# Mutating an antibody Fv against a Burkholderiales OmpA family protein

The starting design was an antibody Fv that sat on an OmpA family protein from Burkholderiales through its heavy chain. CDR-H2 lay against a helix and a neighboring loop, while CDR-H3 met a strand.

Target (possibly a single domain): IGYNWSGVKQDVQQSGASSLGIDVVEMPDGSLKVNIPSNVSFDTDKSQLKPALLPVLDSVARALDQHPELRTKVVGHTDSTGSAAHNQQLSVNRARAVTSYLGKQGVAQGRMTVEGRGANDPVGDNATAEGRAANRRVEVYLYAVKQ

Starting Fv: VH: QVQLPESGPRLVKPSETLSLTCSVSGESSVTSDGDWTWIRQHPGKGLEWIGNIDKFEIPVYSPSLKTRLTISIDTSKNQFYLRLNSATAADTAVYYCARLKIKLRRQIFYNHGMDVWGQGTTVTVSS VL: DIVMTQSPLSLPVTPGEPASISCRSSQSLQFYKDKNSLDWYLQKPGQSPQLLIYLASDRASGVPDRFSGSGSGTYFTLKISRVEAEDVGVYYCMQMNKYPRTFGQGTKVEIK

This is the structural model for those sequences.
């Protein structure tokens, strides 16, 4: 039997995720993915978090605090514009901004992993403005570990 | 080599705001991975962590000072700041800024200690 | 808050002999696998603190081999294999595992 995400998913959705276009999806591997578009997270080419995102991240931190068995993996993504080296660095920095905030809200560093994938995992067509916008994102995965 | 000189008024009247600047110079920048930290030391006493801020402008404050404390960062000036409102004689101390070095290893960030410290500045709060 | 308790608080030493300082935390400092978020600092007379050891056992750049750190969980030790005159000052342990970050009370090392 898989992990019961219903309470965590509801809390994240009620923190403002729906109004910001932040999807909360149970994945086939049993994890919960919070898909955060960069336009609600960061200004262009910046890694500072926008204030409107913070309540959503607070709900993620609360879930991790209330459920000691949970861990998080935060994965940053860019679109295909710019150099591969720049995109890699930006994607790591944006994922790091999220884990830095979660850490300051009390999530232990050993419970969080950071990954940047640059432009290597597109979900939309990089030839279109809408596709590039979909590719510019941070994915927050929650998953349970055996205790 | 990285240097962290502290600056600001050395005498503060009670109820006024204690304000300090830490300038980051040399081969480092406040935009690097790290926690830009304020530490203080009361006369004849040990070290007290006050708070820190990172390149993402996310501050963390000591709970005992949180209601009076602001730490901020200006990446264009390569500086970070301490502002402590409503100063009292109990705030008399040597104030240090320091860099906490943080490194990414196998997707996890590790604290590598406060490897660079300023020289310290004495602030006296008195009438 | 994690309380850090150092022992001894005063340590008179003879140059050339070993010295040892202990640090106990009120909670485990293990944050990931065998890693513990515990630092050691030395504040020489009239100077800013300087980092000696981080992650419980890793020597900072430029710190002599005579300094070593060990321990895990709630109990940690700093050892000086052969004390030198320039080693005098106040030694602090500091935990970095949880906010607020906290120091021990300090151990004053001085020549007998």
């Amino acid at each position: 039997i898989g992990y019961n995400w219903s309470g965590v998913k509801q809390d994240v959705q009620q923190s403002g995720a729906s109004s910001l276009g932040i999807d909360v999806v149970e994945m086939p591997d049993g994890s919960l993915k919070v898909n955060i578009p960069s336009n609600v997270s960061f200004d262009t080419d910046k890694s500072q978090l926008k204030p409107a995102l913070l309540p959503v991240l607070d709900s993620v931190a609360r879930a991790l605090d209330q459920h000691p068995e949970l861990r998080t993996k935060v994965v940053g993504h860019t679109d295909s514009t710019g150099s591969a080296a720049h995109n890699q660095q930006l994607s790591v920095n944006r994922a790091r901004a999220v884990t830095s905030y979660l850490g300051k809200q009390g999530v232990a560093q050993g419970r969080m992993t950071v990954e940047g994938r640059g432009a290597n995992d597109p979900v939309g067509d990089n030839a279109t403005a809408e596709g590039r916008a979909a590719n510019r994102r941070v994915e927050v995965y929650l998953y349970a570990v055996k205790q | 080599q990285v240097q962290l000189p502290e600056s600001g008024p050395r005498l503060v009247k009670p109820s006024e705001t204690l304000s300090l600047t830490c300038s980051v110079s040399g081969e480092s920048s406040v935009t690097s991975d790290g926690d830009w930290t304020w530490i203080r030391q009361h006369p004849g006493k040990g070290l007290e962590w006050i708070g820190n801020i990172d390149k993402f402008e996310i501050p963390v404050y000591s709970p005992s000072l949180k209601t009076r404390l602001t730490i901020s960062i200006d990446t264009s000036k390569n500086q970070f700041y301490l502002r402590l409102n409503s100063a009292t004689a109990a705030d008399t101390a040597v104030y240090y800024c320091a860099r906490l070095k943080i490194k990414l290893r196998r997707q996890i960030f590790y604290n590598h200690g406060m490897d660079v410290w300023g020289q310290g500045t004495t602030v006296t709060v008195s009438s | 808050d994690i309380v850090m308790t150092q022992s001894p608080l005063s340590l008179p030493v003879t140059p050339g002999e070993p010295a040892s300082i202990s640090c106990r935390s009120s909670q485990s400092l293990q944050f990931y696998k065998d890693k513990n978020s515990l630092d050691w600092y030395l504040q020489k007379p009239g100077q800013s603190p300087q980092l000696l050891i981080y992650l419980a056992s890793d020597r900072a750049s430029g710190v002599p081999d005579r300094f070593s750190g060990s321990g895990s969980g709630t109990y940690f030790t700093l050892k000086i294999s052969r004390v030198e005159a320039e080693d005098v000052g106040v030694y602090y342990c500091m935990q970095m595992n949880k906010y607020p970050r906290t120091f021990g009370q300090g151990t004053k090392v001085e020549i007998k």

All structures and binding effects here were predicted computationally, not measured in a laboratory. HC and LC mark the binder's heavy and light chains, and unprefixed residues belong to the target. Numbering is sequential along each chain.

HC Phe56 nestled among Ser47, Asn93, Arg96, Ala97 and Ser100, with HC Ile58 farther along the helix. HC Gln107 shared a backbone hydrogen bond with Val114, and HC Phe109 rested on Arg96 and Val114.

## HC Phe56Tyr

HC Phe56Tyr underperformed the starting design in silico. Tyrosine added a hydrogen bond to the Asn93 backbone but lost contact with Ser100. Burying its hydroxyl may have cost more than the bond returned.

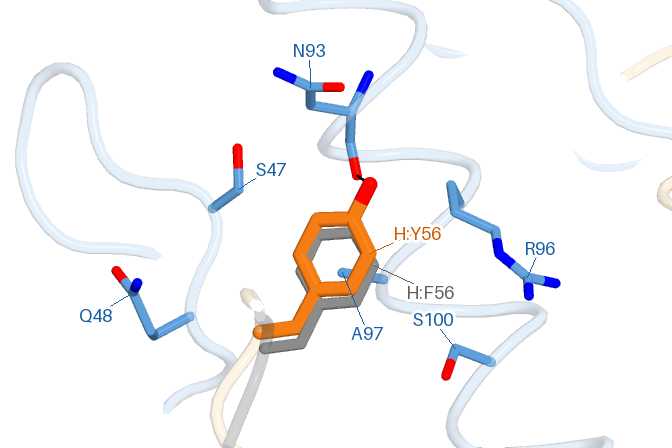
HC Phe56Tyr, with the old side chain gray, the new one orange, and target residues including Asn93 and Ser100 blue. The close-ups each come from a single predicted structure, whose polar contacts are dashed; a bond that most other predictions lack is treated as absent in the text.

## HC Lys55Arg + Leu104Ile

HC Lys55Arg + Leu104Ile came out far behind in the prediction. The arginine kept the hydrogen bond to Asn93 but brought its positive charge near Arg96, which the isoleucine now touched. CDR-H3 also exchanged contacts with Thr113 for Gln109 and Glu115. Repulsion is a plausible cause, though neither mutation was tested alone.

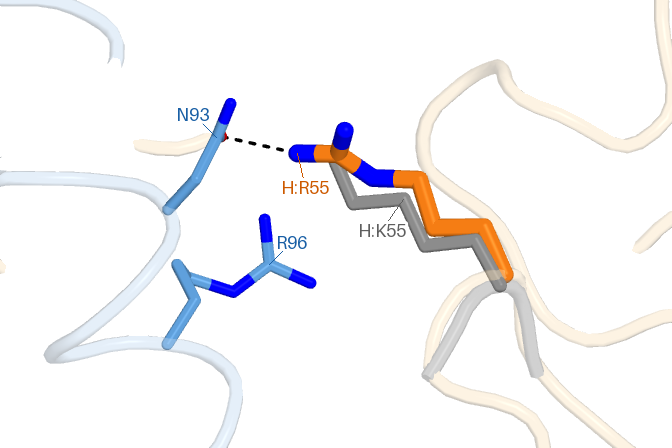
HC Lys55Arg beside Asn93 and Arg96.

## HC Pro59Ala

The calculation favored HC Pro59Ala, which became the working design. The CDR-H2 proline had made no lasting contact, whereas alanine hydrogen-bonded to Lys104 through its backbone. The HC Phe109 backbone also gained a bond to Gln109. Removing proline's ring frees a backbone NH and relaxes the chain, which may have improved the fit.

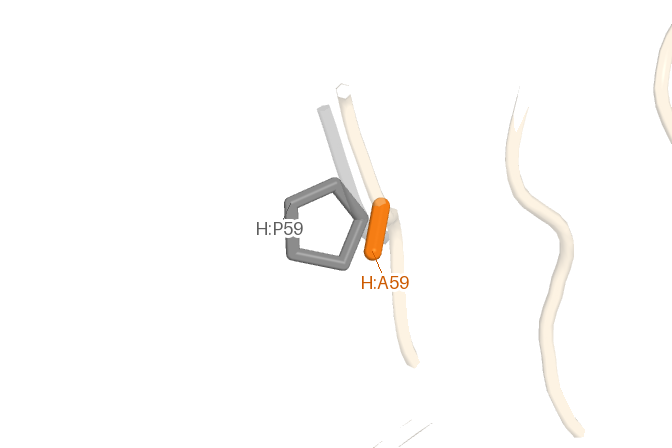
HC Pro59Ala, with no target residue near enough to draw.

## HC Phe56Gln

HC Phe56Gln was expected to reduce affinity sharply relative to the working design. Glutamine still reached Ser47 and Ala97 but let go of Asn93 and Arg96, suggesting that a flexible polar chain could not replace the flat ring.

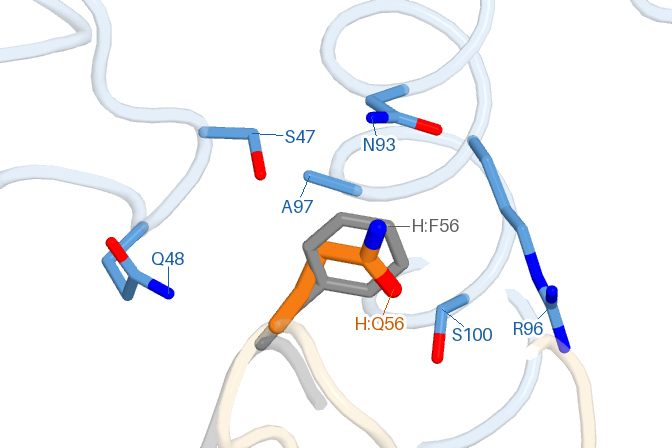
HC Phe56Gln among Ser47, Asn93, Arg96 and Ala97.

## HC Phe56Val + Val60Ile

HC Phe56Val + Val60Ile was strongly disfavored by the calculation. The isoleucine leaned on Lys104 just as its predecessor had, while HC Val56 fell short of Arg96. That lost packing probably mattered more than a new salt bridge between HC Asp35 and Arg96.

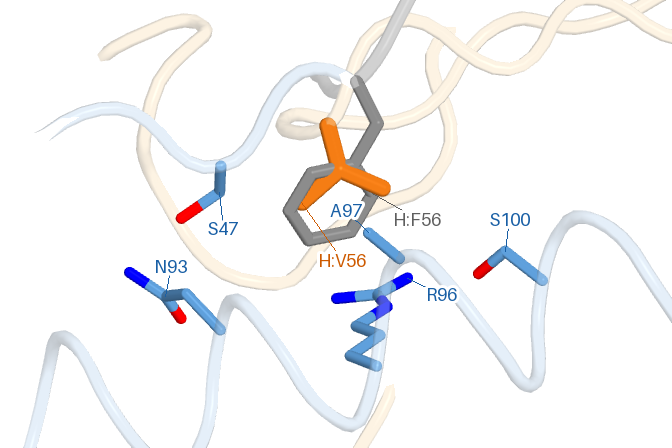
HC Phe56Val near Ser47, Asn93, Arg96 and Ala97.

## HC Phe56His

The prediction put HC Phe56His behind the working design. Histidine preserved the packing against Asn93, Arg96 and Ala97 and added hydrogen bonds to Ser47. Its ring apparently fitted, but may have been too polar to bury as favorably.

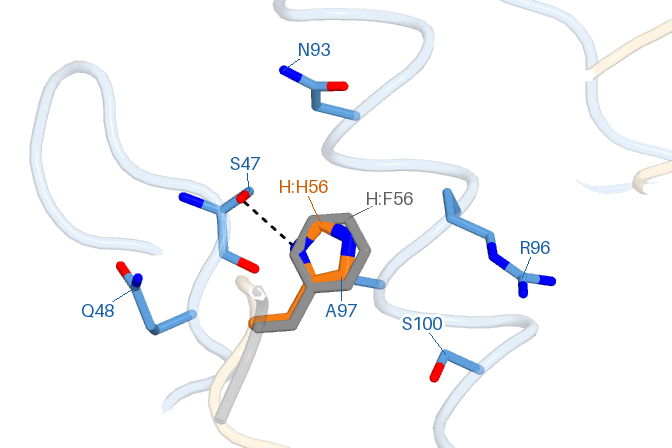
HC Phe56His with Ser47, Asn93, Arg96 and Ala97.

## HC Phe56Leu

In silico, HC Phe56Leu underperformed by a wide margin. The variant could not be placed reliably on the target, so its contacts are unknown. Hydrophobicity alone seemed insufficient here.

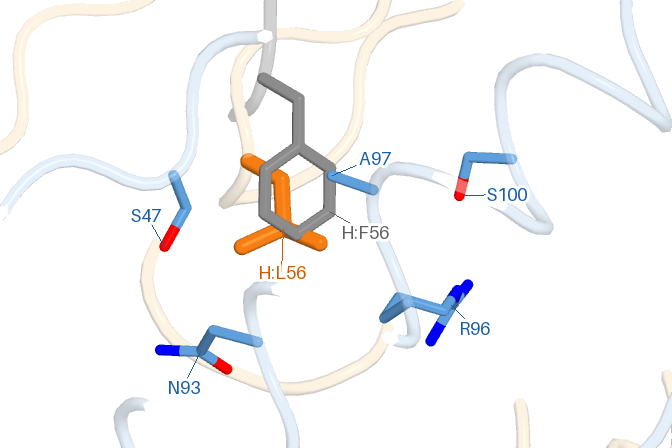
HC Phe56Leu shown with Ser47, Asn93 and Arg96.

## HC Phe56Ile

HC Phe56Ile fell far behind in the prediction. Its binding orientation was also uncertain, leaving only the inference that a branched aliphatic chain substitutes poorly for an aromatic face.

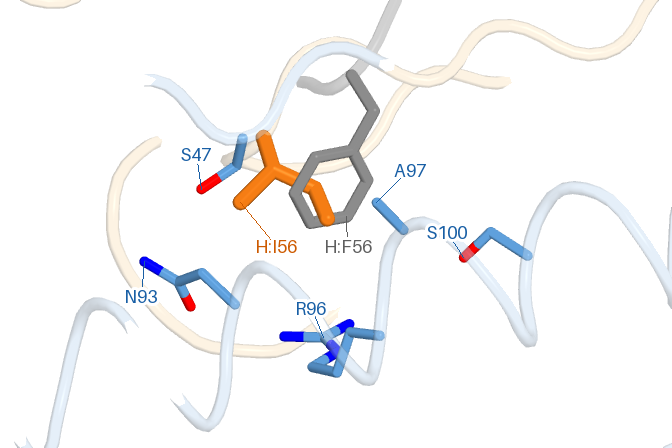
HC Phe56Ile shown with Asn93, Arg96 and Ala97.

## HC Leu104Lys + Gln107Asn

A large drop in affinity was expected for HC Leu104Lys + Gln107Asn. Lysine only grazed the target, as leucine had, and asparagine kept glutamine's contacts with Thr113 and Val114. HC Phe109 lost its bond to Gln109, but the contacts do not readily explain so large a setback.

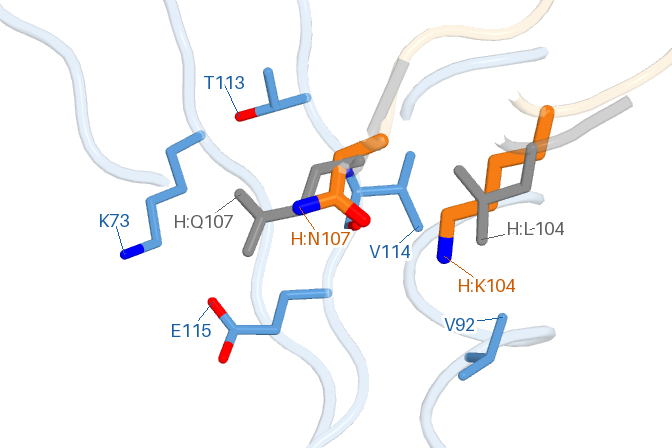
HC Leu104Lys + Gln107Asn near Val92, Thr113 and Val114.

## HC Phe56Leu + Ile58Arg

The calculation heavily disfavored HC Phe56Leu + Ile58Arg, and no dependable pose emerged. HC Ile58 had lain against Ser100, Tyr101 and Lys104, where added positive charge might be unwelcome. However, the leucine had already fared very poorly alone, so arginine's effect remains unknown.

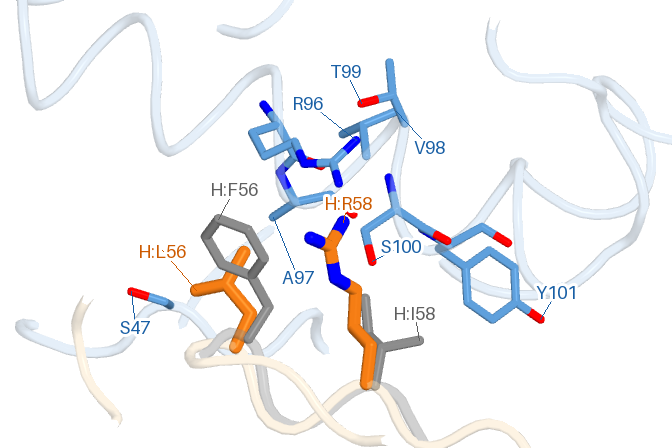
HC Phe56Leu + Ile58Arg overlaid on the earlier design's pose, near Arg96, Ser100 and Tyr101.

## HC Gln107Gly + Phe109Tyr

HC Gln107Gly + Phe109Tyr outperformed the working design in silico, and both mutations were carried forward alongside HC Pro59Ala. Glycine gave up packing against Thr113 and Val114 but kept the backbone bond to Val114, which requires no side chain. Tyrosine stayed on Arg96 and Val114 while losing the backbone bond to Gln109, and HC Glu57 picked up contact with Gln48. Glycine's flexibility might have eased the loop's fit, but the contacts offer no clear explanation, and neither mutation can be credited separately.

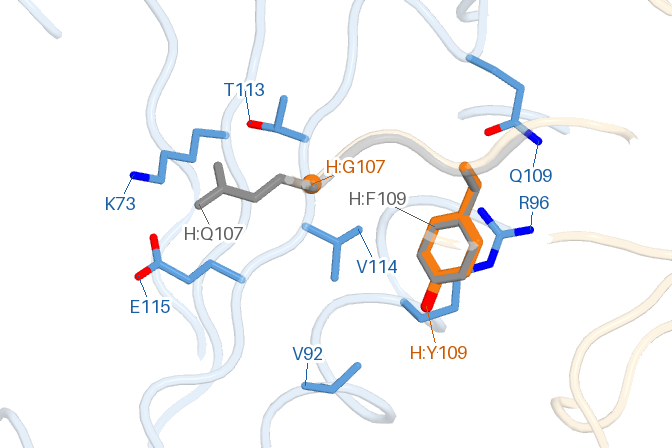
HC Gln107Gly + Phe109Tyr with Arg96, Gln109, Thr113 and Val114.

## HC Ile58Val + Asn111Tyr

HC Ile58Val + Asn111Tyr came out about level in the prediction and was not kept. Valine retained isoleucine's contacts with Ser100, Tyr101 and Lys104. Tyrosine replaced an unengaged CDR-H3 asparagine, touching and hydrogen-bonding to Gln109. Both changes may have been neutral, or they may have offset each other.

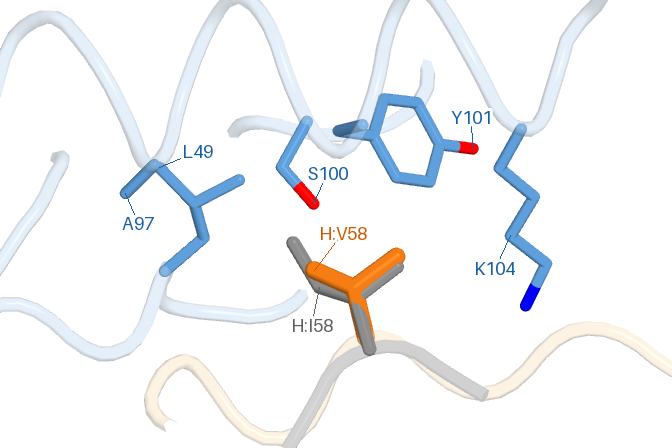
HC Ile58Val beside Ser100, Tyr101 and Lys104.

## LC Asn97Val

LC Asn97Val left expected affinity essentially unchanged, so the working design stood. Neither side chain at this CDR-L3 position engaged the target consistently. Elsewhere, CDR-H3 gained hydrogen bonds to Gln109, while HC Lys55 approached the similarly charged Arg96.

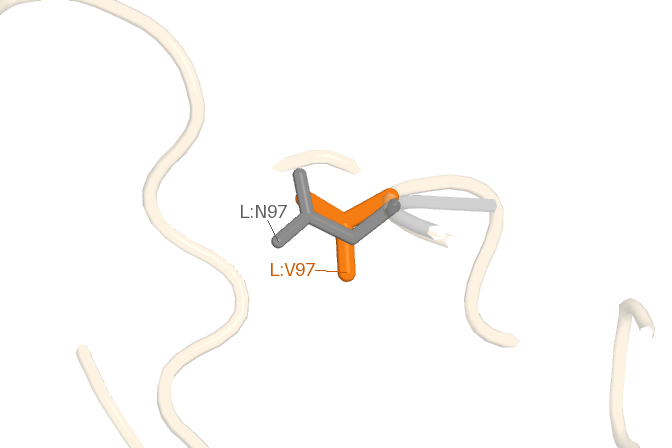
LC Asn97Val, with no target residue within drawing range.

## HC Phe56Trp

HC Phe56Trp underperformed severely in silico. Tryptophan kept all of phenylalanine's partners and added Ser100, so lost contacts cannot account for the result. The bulkier double ring may have strained the fit.

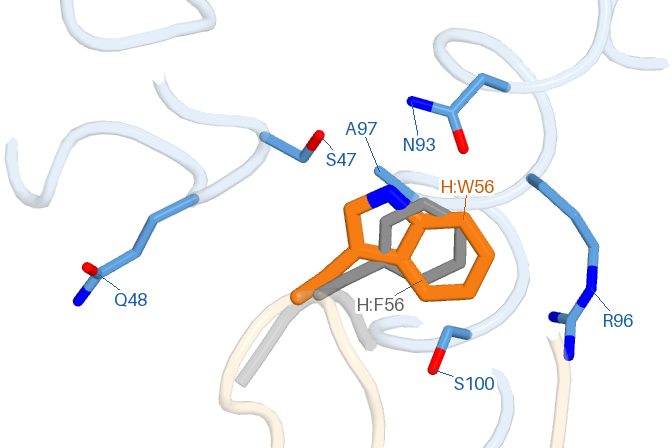
HC Phe56Trp among Ser47, Asn93, Arg96 and Ser100.

## HC Phe56Thr + Tyr109Phe

HC Phe56Thr + Tyr109Phe was expected to reduce affinity greatly. Of the ring's former partners, threonine touched only Ala97. The restored HC Phe109 regained its bond to Gln109, and HC Asp33 formed a salt bridge with Arg96, but HC Lys55 neared that arginine and LC Tyr32 left Gly110. Given the earlier variants, losing HC Phe56 was the likeliest cause.

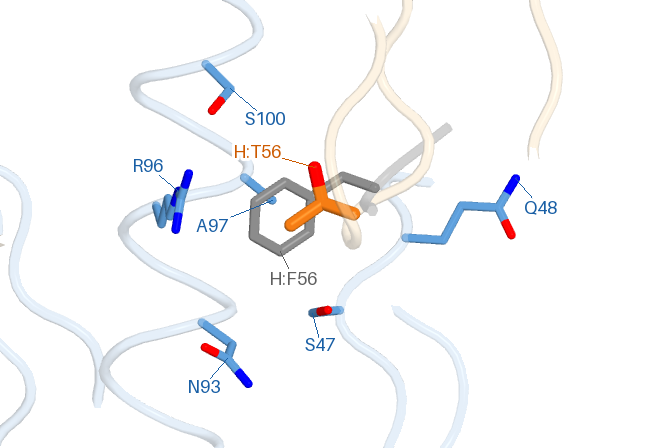
HC Phe56Thr near Ser47, Arg96 and Ala97.

## The final design

The best design carried HC Pro59Ala + Gln107Gly + Phe109Tyr and came out far ahead of the start in the prediction. Its confidently modelled interface also involved the light chain, with LC Tyr32 on Gly110 and LC Tyr99 on Gly103 and Lys104.

Final Fv: VH: QVQLPESGPRLVKPSETLSLTCSVSGESSVTSDGDWTWIRQHPGKGLEWIGNIDKFEIAVYSPSLKTRLTISIDTSKNQFYLRLNSATAADTAVYYCARLKIKLRRGIYYNHGMDVWGQGTTVTVSS VL: DIVMTQSPLSLPVTPGEPASISCRSSQSLQFYKDKNSLDWYLQKPGQSPQLLIYLASDRASGVPDRFSGSGSGTYFTLKISRVEAEDVGVYYCMQMNKYPRTFGQGTKVEIK

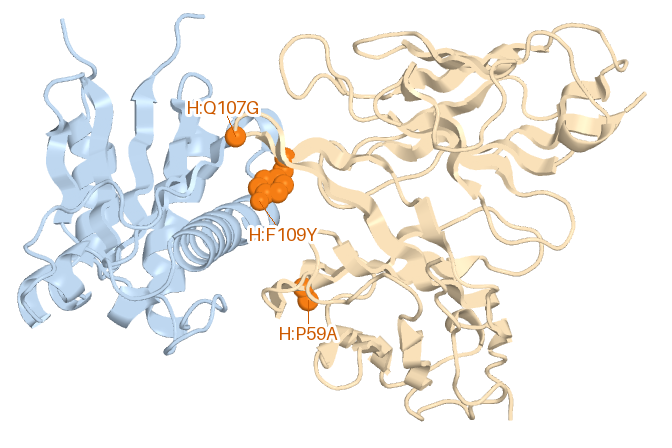
The final complex, with the target pale blue, the binder pale orange and the mutated side chains as orange spheres.

## What this target wants from a binder

Above all, the predictions favor phenylalanine at HC 56, against Ser47, Asn93, Arg96 and Ala97. Other single rings were the least damaging replacements, while tryptophan and the nonaromatic residues tried fared far worse. Along the same helix, they favor keeping a branched hydrophobic residue at HC 58 and using alanine rather than proline at HC 59, whose backbone then meets Lys104.

In CDR-H3, the favored combination is glycine at HC 107, backbone-paired with Val114, and tyrosine at HC 109, spanning Arg96 and Val114. More tentatively, the predictions discourage bringing positive charge toward Arg96. They also argue against trading HC Phe56 for hydrogen bonds or salt bridges, which never made up for its loss.